# Substitutions in a nanobody against an alanine N-acetyltransferase

## The starting design

The starting design was a 112-residue nanobody (VHH) modeled against [ribosomal protein bS18]-alanine N-acetyltransferase from Suttonella indologenes.

Target sequence: MQVQALAVEAQVYSPQAADALAAIWEDGILLAFACWRSVLDEAELLAIAVAPICRGKGLGKRLLSQLIALWQAQALKIIFLEVREHNLIAQSVYKHCGFREIGRRHAYYPPLRNEIEREDAVLMQKEC

Starting binder: EVQLVESGGGLVQAGGSLRLSCVASGIPLSSYYMAWYRQPPGNERDWVATIKIAGTDYADSVKGRFTVSRDNAKNTLYLQMNSLEPEDTATYYCWDARRQIWGQGTLVTVSS

Backbone model:
Amino acid sequence: MQVQALAVEAQVYSPQAADALAAIWEDGILLAFACWRSVLDEAELLAIAVAPICRGKGLGKRLLSQLIALWQAQALKIIFLEVREHNLIAQSVYKHCGFREIGRRHAYYPPLRNEIEREDAVLMQKEC
Amino acid sequence: EVQLVESGGGLVQAGGSLRLSCVASGIPLSSYYMAWYRQPPGNERDWVATIKIAGTDYADSVKGRFTVSRDNAKNTLYLQMNSLEPEDTATYYCWDARRQIWGQGTLVTVSS
Repeated sequence: MQVQALAVEAQVYSPQAADALAAIWEDGILLAFACWRSVLDEAELLAIAVAPICRGKGLGKRLLSQLIALWQAQALKIIFLEVREHNLIAQSVYKHCGFREIGRRHAYYPPLRNEIEREDAVLMQKEC
Repeated sequence: EVQLVESGGGLVQAGGSLRLSCVASGIPLSSYYMAWYRQPPGNERDWVATIKIAGTDYADSVKGRFTVSRDNAKNTLYLQMNSLEPEDTATYYCWDARRQIWGQGTLVTVSS
């Protein structure tokens, strides 16, 4: 319930029952989550979000770093993700964690509020 | 070495259909993230459709008309194109994200 609410607030993919999920909780309050899917040695990071009260404190990067260690221990070889082209903060975090841009999907994301133009998806990949 | 070879392009009347194939050859293809792009004459390559672990996605201009699918036993990616319009005229390329390789392309011409 809190995971779904945070996904909606953060405007990210809402986790489904088949997804792998990791979450950080404090005193019954969700601080951050991530979800992904994998097949064989490939995975797709579907969402990562930090609660508003915890933003700007590096929690998202710390969660992602812990997940990368988990994925390496699970023998995953390739992780994909997609991010809005203008979300430069998230892209910087992903690049710092070893992701690099490998492609774009033109006009994939719907417009944000008060905008009429769709936004490209930047496809990023990390080798483990 | 994996190579991607597209086929199935050609000349078709507006409203018609074509099915493109992209066959991977060489070592077995294990990539789950693949896509179709197209390059209209005199324009840049543009995204058409993606198939990945989480499902399929389409550019708005082709949604409802095009369907991407794959047959892993045949190492083949397909693009079913229905209700073709002159604006769909382009060279169509398949792309393997894990290996970051492109096929050579197949030309589709839609006449009015």

Residues are numbered sequentially along each chain, not by an antibody scheme. Structures and outcomes alike were computed, so every statement about binding is a prediction from a modeled interface.

The nanobody sat mainly on the target's strands. Its CDR1 and CDR2 met the target stretch R37 to E44 and the nearby F80 and E82, while CDR3 reached D41, E42, I78, I102 and L123. Framework residues lay against the target's R104 to Y108 and R118. Each round was compared with the best design so far, called the reference.

## Round 1: K52W and A97M

The binder's K52, in CDR2, formed a salt bridge with the target's E82, and A97, in CDR3, rested on its F80. The pair ranked far worse and was dropped. No reliable pose emerged, so lost charge and added bulk were both plausible but unconfirmed causes.

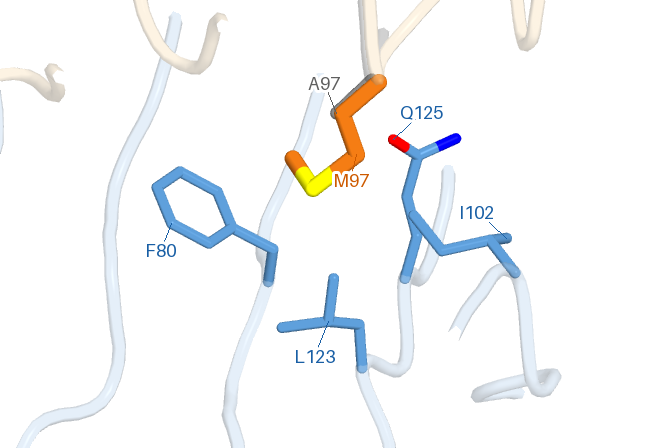
A97M is shown near target F80, I102, L123 and Q125, with the old side chain gray, the new one orange and the target's residues blue. Dashes in these pictures mark polar contacts in a single prediction; the description keeps to bonds found in a majority of the models.

## Round 2: S31K

S31, in CDR1, only grazed the target's E42. Predicted binding was greatly reduced, and serine stayed. The lysine found no lasting partner despite the nearby acid, while binder Y32 lost its backbone hydrogen bond to E42 and I53 lost packing on target S38 and E42. The cost probably came from disturbing these neighbors.

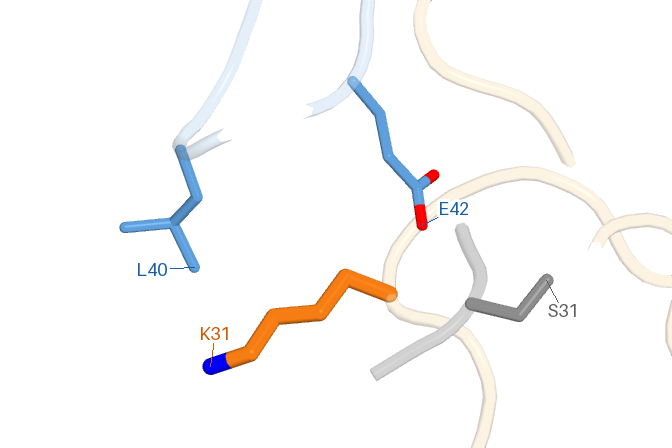
S31K is shown beside target L40 and E42.

## Round 3: I53V and R98T

I53, in CDR2, lay along the target's R37 to V39 and E42 to E44, with a backbone hydrogen bond to E44. R98, in CDR3, formed salt bridges with target D41 and E42. This variant ranked much worse and was discarded. Valine retained only the R37 to V39 packing, and threonine offered E42 a hydrogen bond but no charge. Either loss could have mattered.

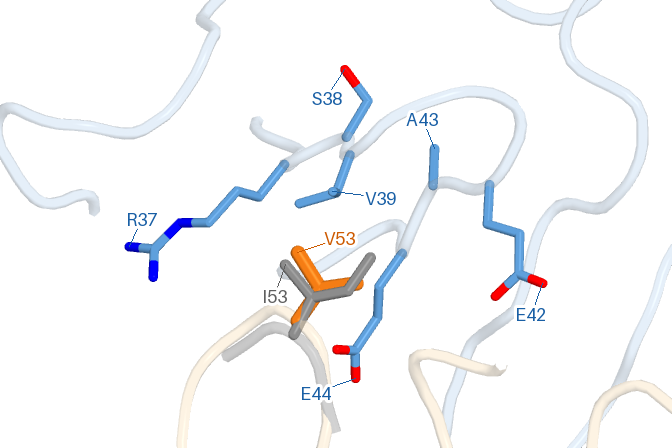
I53V is shown against target R37 to V39 and E42 to E44.

## Round 4: Y33N

Y33, in CDR1, packed on the target's F80, E82 and L123 and hydrogen-bonded to E82. Predicted binding was improved, and the variant became the reference. Asparagine kept the F80 contact and hydrogen-bonded to target R105. Binder K52 gained a hydrogen bond to target Y108, while binder D57 lost both its R105 salt bridge and its unfavorable closeness to E82. A smaller residue may have let this charged cluster settle more comfortably.

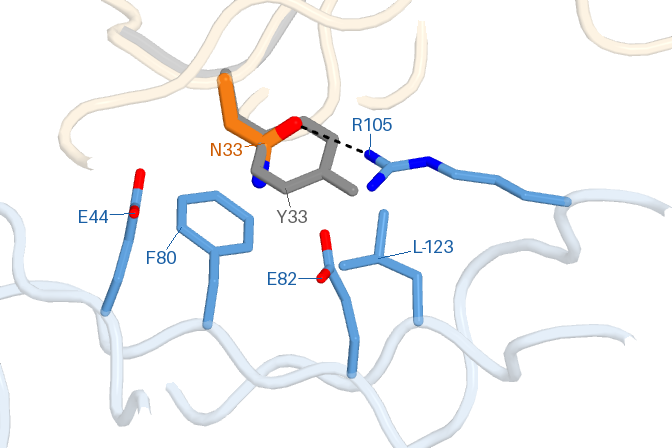
Y33N is shown among target E44, F80, E82, R105 and L123.

## Round 5: I53P

In the new reference, binder I53 touched the target's R37 to V39 and E44, with its backbone bonded to E44. Proline was predicted to impair binding severely and was rejected. It packed only on target V39 and F80. Proline has no backbone NH and restricts loop shape, which may explain the missing hydrogen bond.

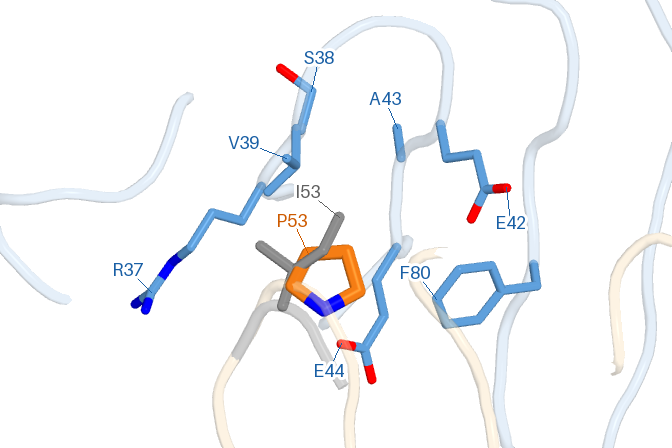
I53P is shown near target R37 to V39, E42 to E44 and F80.

## Round 6: I53L

The same isoleucine, lying against target R37 to V39 and E44, was exchanged for its isomer. The design ranked worse, so I53 remained. Leucine preserved the packing partners and the E44 bond, and even added a backbone hydrogen bond to R37. The contacts did not explain the decline, though the shifted branch point may have fitted less well.

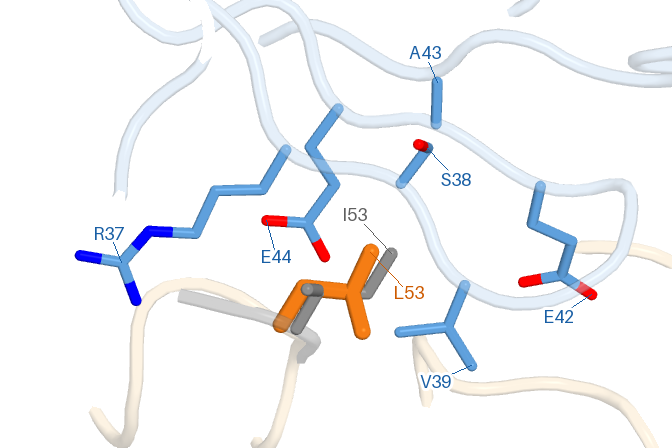
I53L is shown alongside target R37 to V39 and E42 to E44.

## Round 7: K52H and R98Y

Binder K52 paired with the target's E82 and hydrogen-bonded to its Y108, while binder R98 paired with D41 and E42. Predicted binding was far weaker, and neither change was kept. The model gave no dependable pose. Removing positive charges from two acidic patches was a likely cause, but their shares could not be separated.

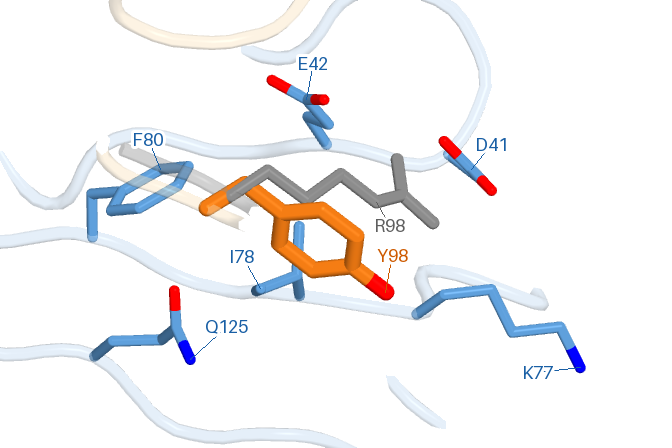
R98Y, with the variant laid onto the earlier design's pose, is shown near target D41, E42, K77, I78, F80 and Q125.

## Round 8: I53H

Histidine replaced binder I53 at its site against target R37 to V39 and E44. It was predicted to be strongly deleterious and was set aside. The ring hydrogen-bonded to target E42 and touched F80, but the R37 and S38 packing and the E44 backbone bond disappeared. Leucine had kept that bond and cost less than histidine or proline, suggesting that it mattered.

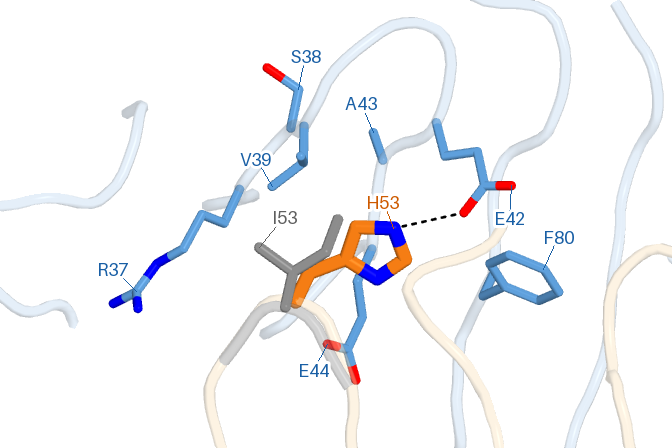
I53H is shown near target R37 to V39, E42 to E44 and F80.

## Round 9: T50V

T50, in CDR2, packed on the target's R105 and hydrogen-bonded to it. Valine ranked better and entered the reference. It retained the packing without the hydrogen bond. In the binder framework, W47 gained packing and a hydrogen bond to the backbone of target H106, while Y37 lost its bond to the R104 backbone. A nonpolar group of threonine's size may have suited the aliphatic part of R105 better.

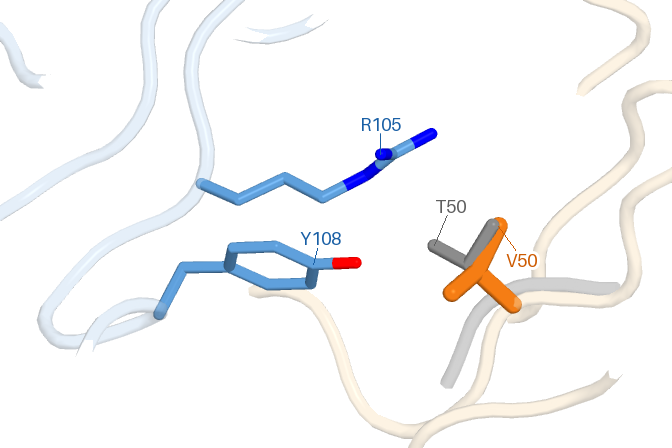
T50V is shown beside target R105 and Y108.

## Round 10: I53L and W95E

Binder I53 lay along the target's R37 to E44 stretch, and W95, in CDR3, covered its I102 and L123. Predicted binding was sharply reduced, leaving the reference in place. Glutamate formed a salt bridge with target R105 but abandoned the hydrophobic patch, and leucine packed only on R37 and V39. I53L alone had been milder in an earlier background, so losing tryptophan probably added to the damage.

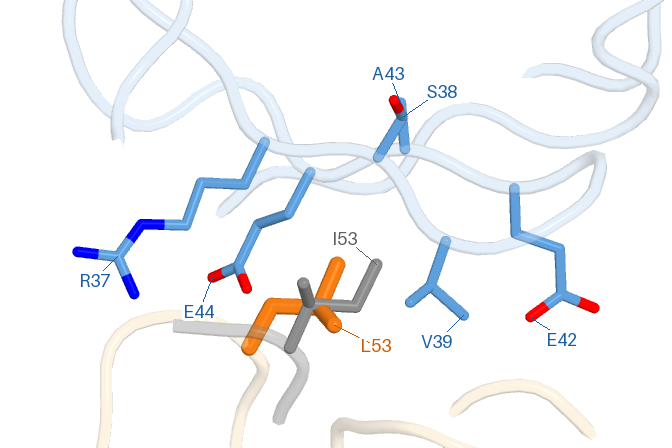
I53L is shown with target R37 to V39 and E42 to E44.

## Round 11: V50T and K52R

Binder V50 packed on target R105, and binder K52 engaged target E44, E82 and Y108. The combination was predicted to impair binding and was not adopted. Arginine formed salt bridges with both glutamates. Threonine regained its R105 hydrogen bond, but binder W47 lost target H106. Undoing round 9 could account for the decline, leaving arginine's own effect uncertain.

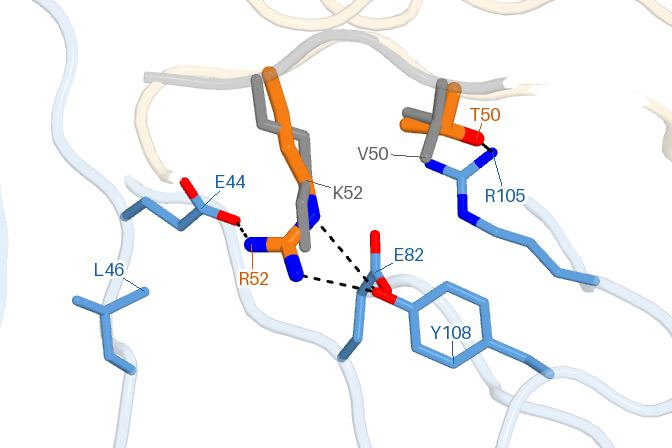
K52R and V50T are shown among target E44, L46, E82, R105 and Y108.

## Round 12: Q100E

The binder's Q100, in CDR3, packed on the target's I102. Predicted binding was essentially unchanged, and glutamine was retained. Glutamate kept that packing and added a salt bridge to the target's R100. The cost of stripping water from the charges may have offset their attraction.

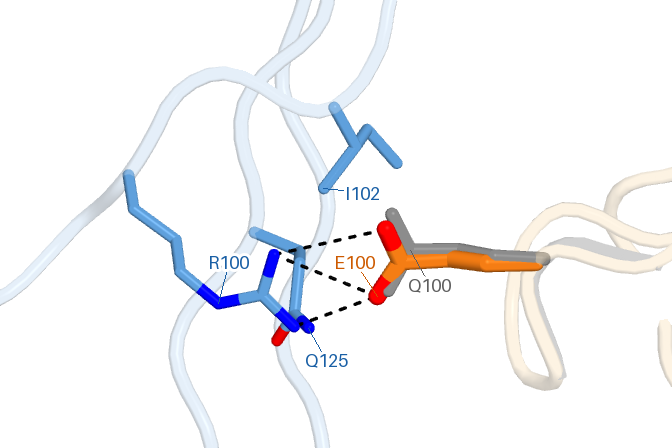
Q100E is shown near target R100, I102 and Q125.

## Round 13: S30T and N33V

In CDR1, S30 brushed the target's E42, while N33 touched its F80 and hydrogen-bonded to R105. The pair ranked worse and was dropped. Threonine remained marginal, and valine kept F80 but could not make the hydrogen bond. Binder K52 and I53 also lost some packing. Position 33 was the likelier cause, although it was not isolated.

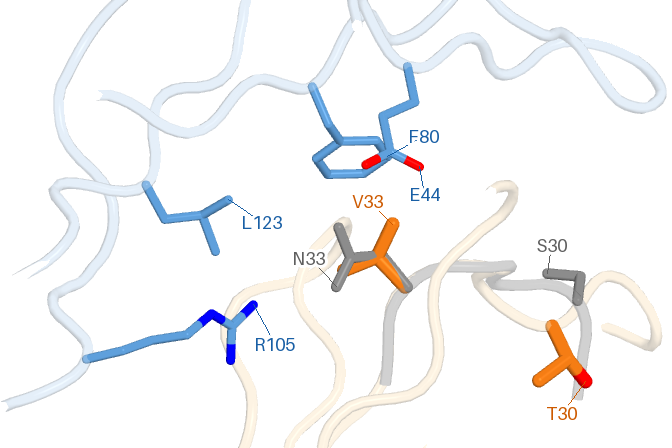
N33V and S30T are shown with target E44, F80, R105 and L123.

## Round 14: V50I and D57L

Binder V50 rested on target R105, and D57, in CDR2, packed on and hydrogen-bonded to target Y108. Predicted binding was weaker, so the reference stood. Both new side chains touched Y108, but the hydrogen bond was gone, and binder Y32 lost its contacts with target L40 and E42. The added bulk or the missing polar contact may have shifted the binder.

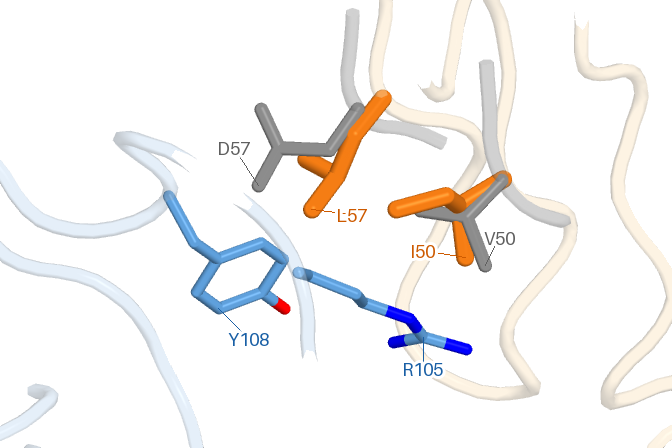
V50I and D57L are shown against target R105 and Y108.

## Round 15: D57L and A97Y

Binder D57 hydrogen-bonded to target Y108, and binder A97 touched target F80. These substitutions were predicted to be deleterious and were not carried forward. Tyrosine reached target I102, R105 and L123 and hydrogen-bonded to R105. However, leucine again lacked the Y108 bond, and binder Y32 again lost L40 and E42. The repetition pointed toward D57L without proving it responsible.

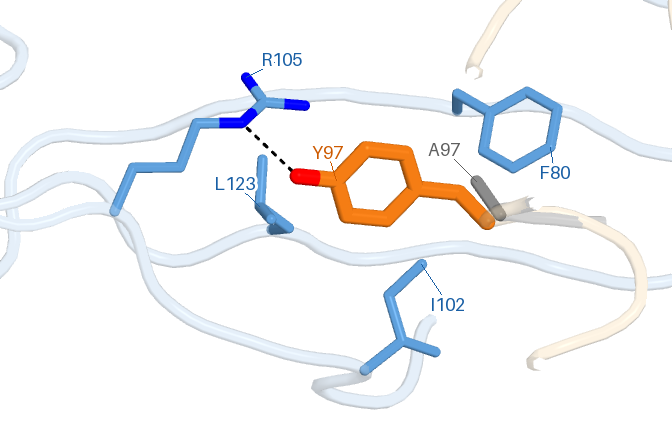
A97Y is shown among target F80, I102, R105 and L123.

## Round 16: A54S and R99Y

A54, in CDR2, packed on the target's R37 and L46 and made a backbone hydrogen bond to its E44. R99, in CDR3, had no persistent target contact. The pair was predicted to be beneficial and became the reference. Serine gave up that packing but kept the backbone bond and added another hydrogen bond to E44. Binder K52 and I53 gained packing on target F80, while A97 exchanged F80 for a backbone bond to Q125. Tyrosine made no lasting contact, so serine was the likelier contributor, though neither was tested alone.

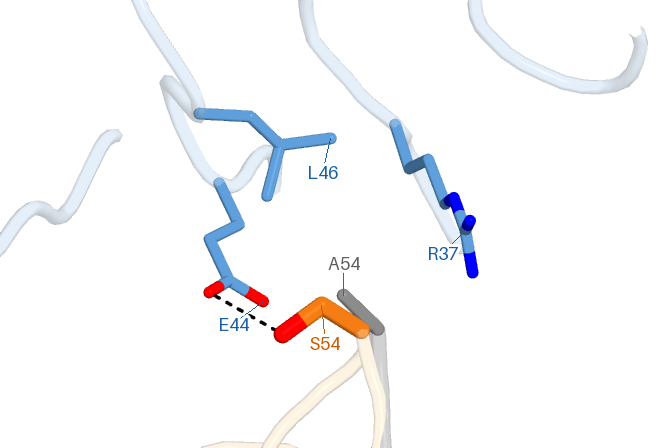
A54S is shown beside target R37, E44 and L46.

## The final design

The best design carried Y33N, T50V, A54S and R99Y. It ranked far better than the start, and its interface was predicted with confidence.

Final binder: EVQLVESGGGLVQAGGSLRLSCVASGIPLSSYNMAWYRQPPGNERDWVAVIKISGTDYADSVKGRFTVSRDNAKNTLYLQMNSLEPEDTATYYCWDARYQIWGQGTLVTVSS

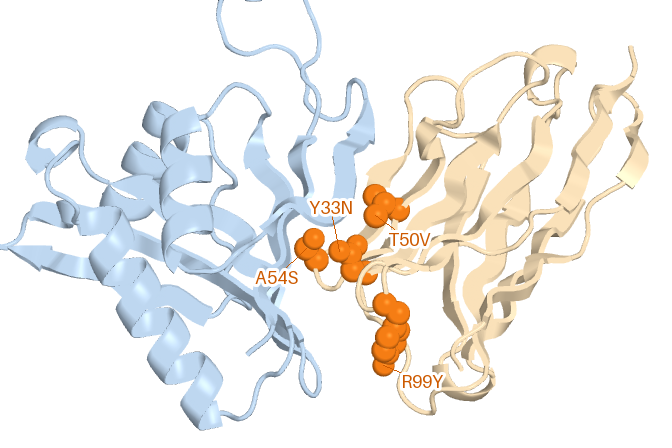
The final complex is shown with the target pale blue, the binder pale orange and the side chains that differ from the start as orange spheres.

## What this target wants from a binder

The predictions favored a CDR2 closely fitted to the target's strands. Isoleucine was preferred at binder position 53, with its backbone bonded to target E44 and a small hydrogen-bonding serine beside it at 54. Valine suited position 50, against target R105. Asparagine suited position 33, against target F80, although its R105 hydrogen bond was absent from the final model.

The favored designs met the target's acids with positive side chains: binder K52 at E44 and E82, and binder R98 at D41 and E42. They also kept binder Y32 on V39 to E42, W95 over I102 and L123, W47 and D57 against Y108, and D60 paired with R118. Support for keeping these residues came from paired substitutions or contacts alone, so it was less direct.

The predictions disfavored lysine at binder position 31 and every replacement tried at 53. Variants with a ring at 52, glutamate at 95, leucine at 57 or an uncharged residue at 98 also ranked worse, always alongside another change. New salt bridges did not by themselves improve predicted binding, and the favored changes largely preserved the existing packing and backbone hydrogen bonds.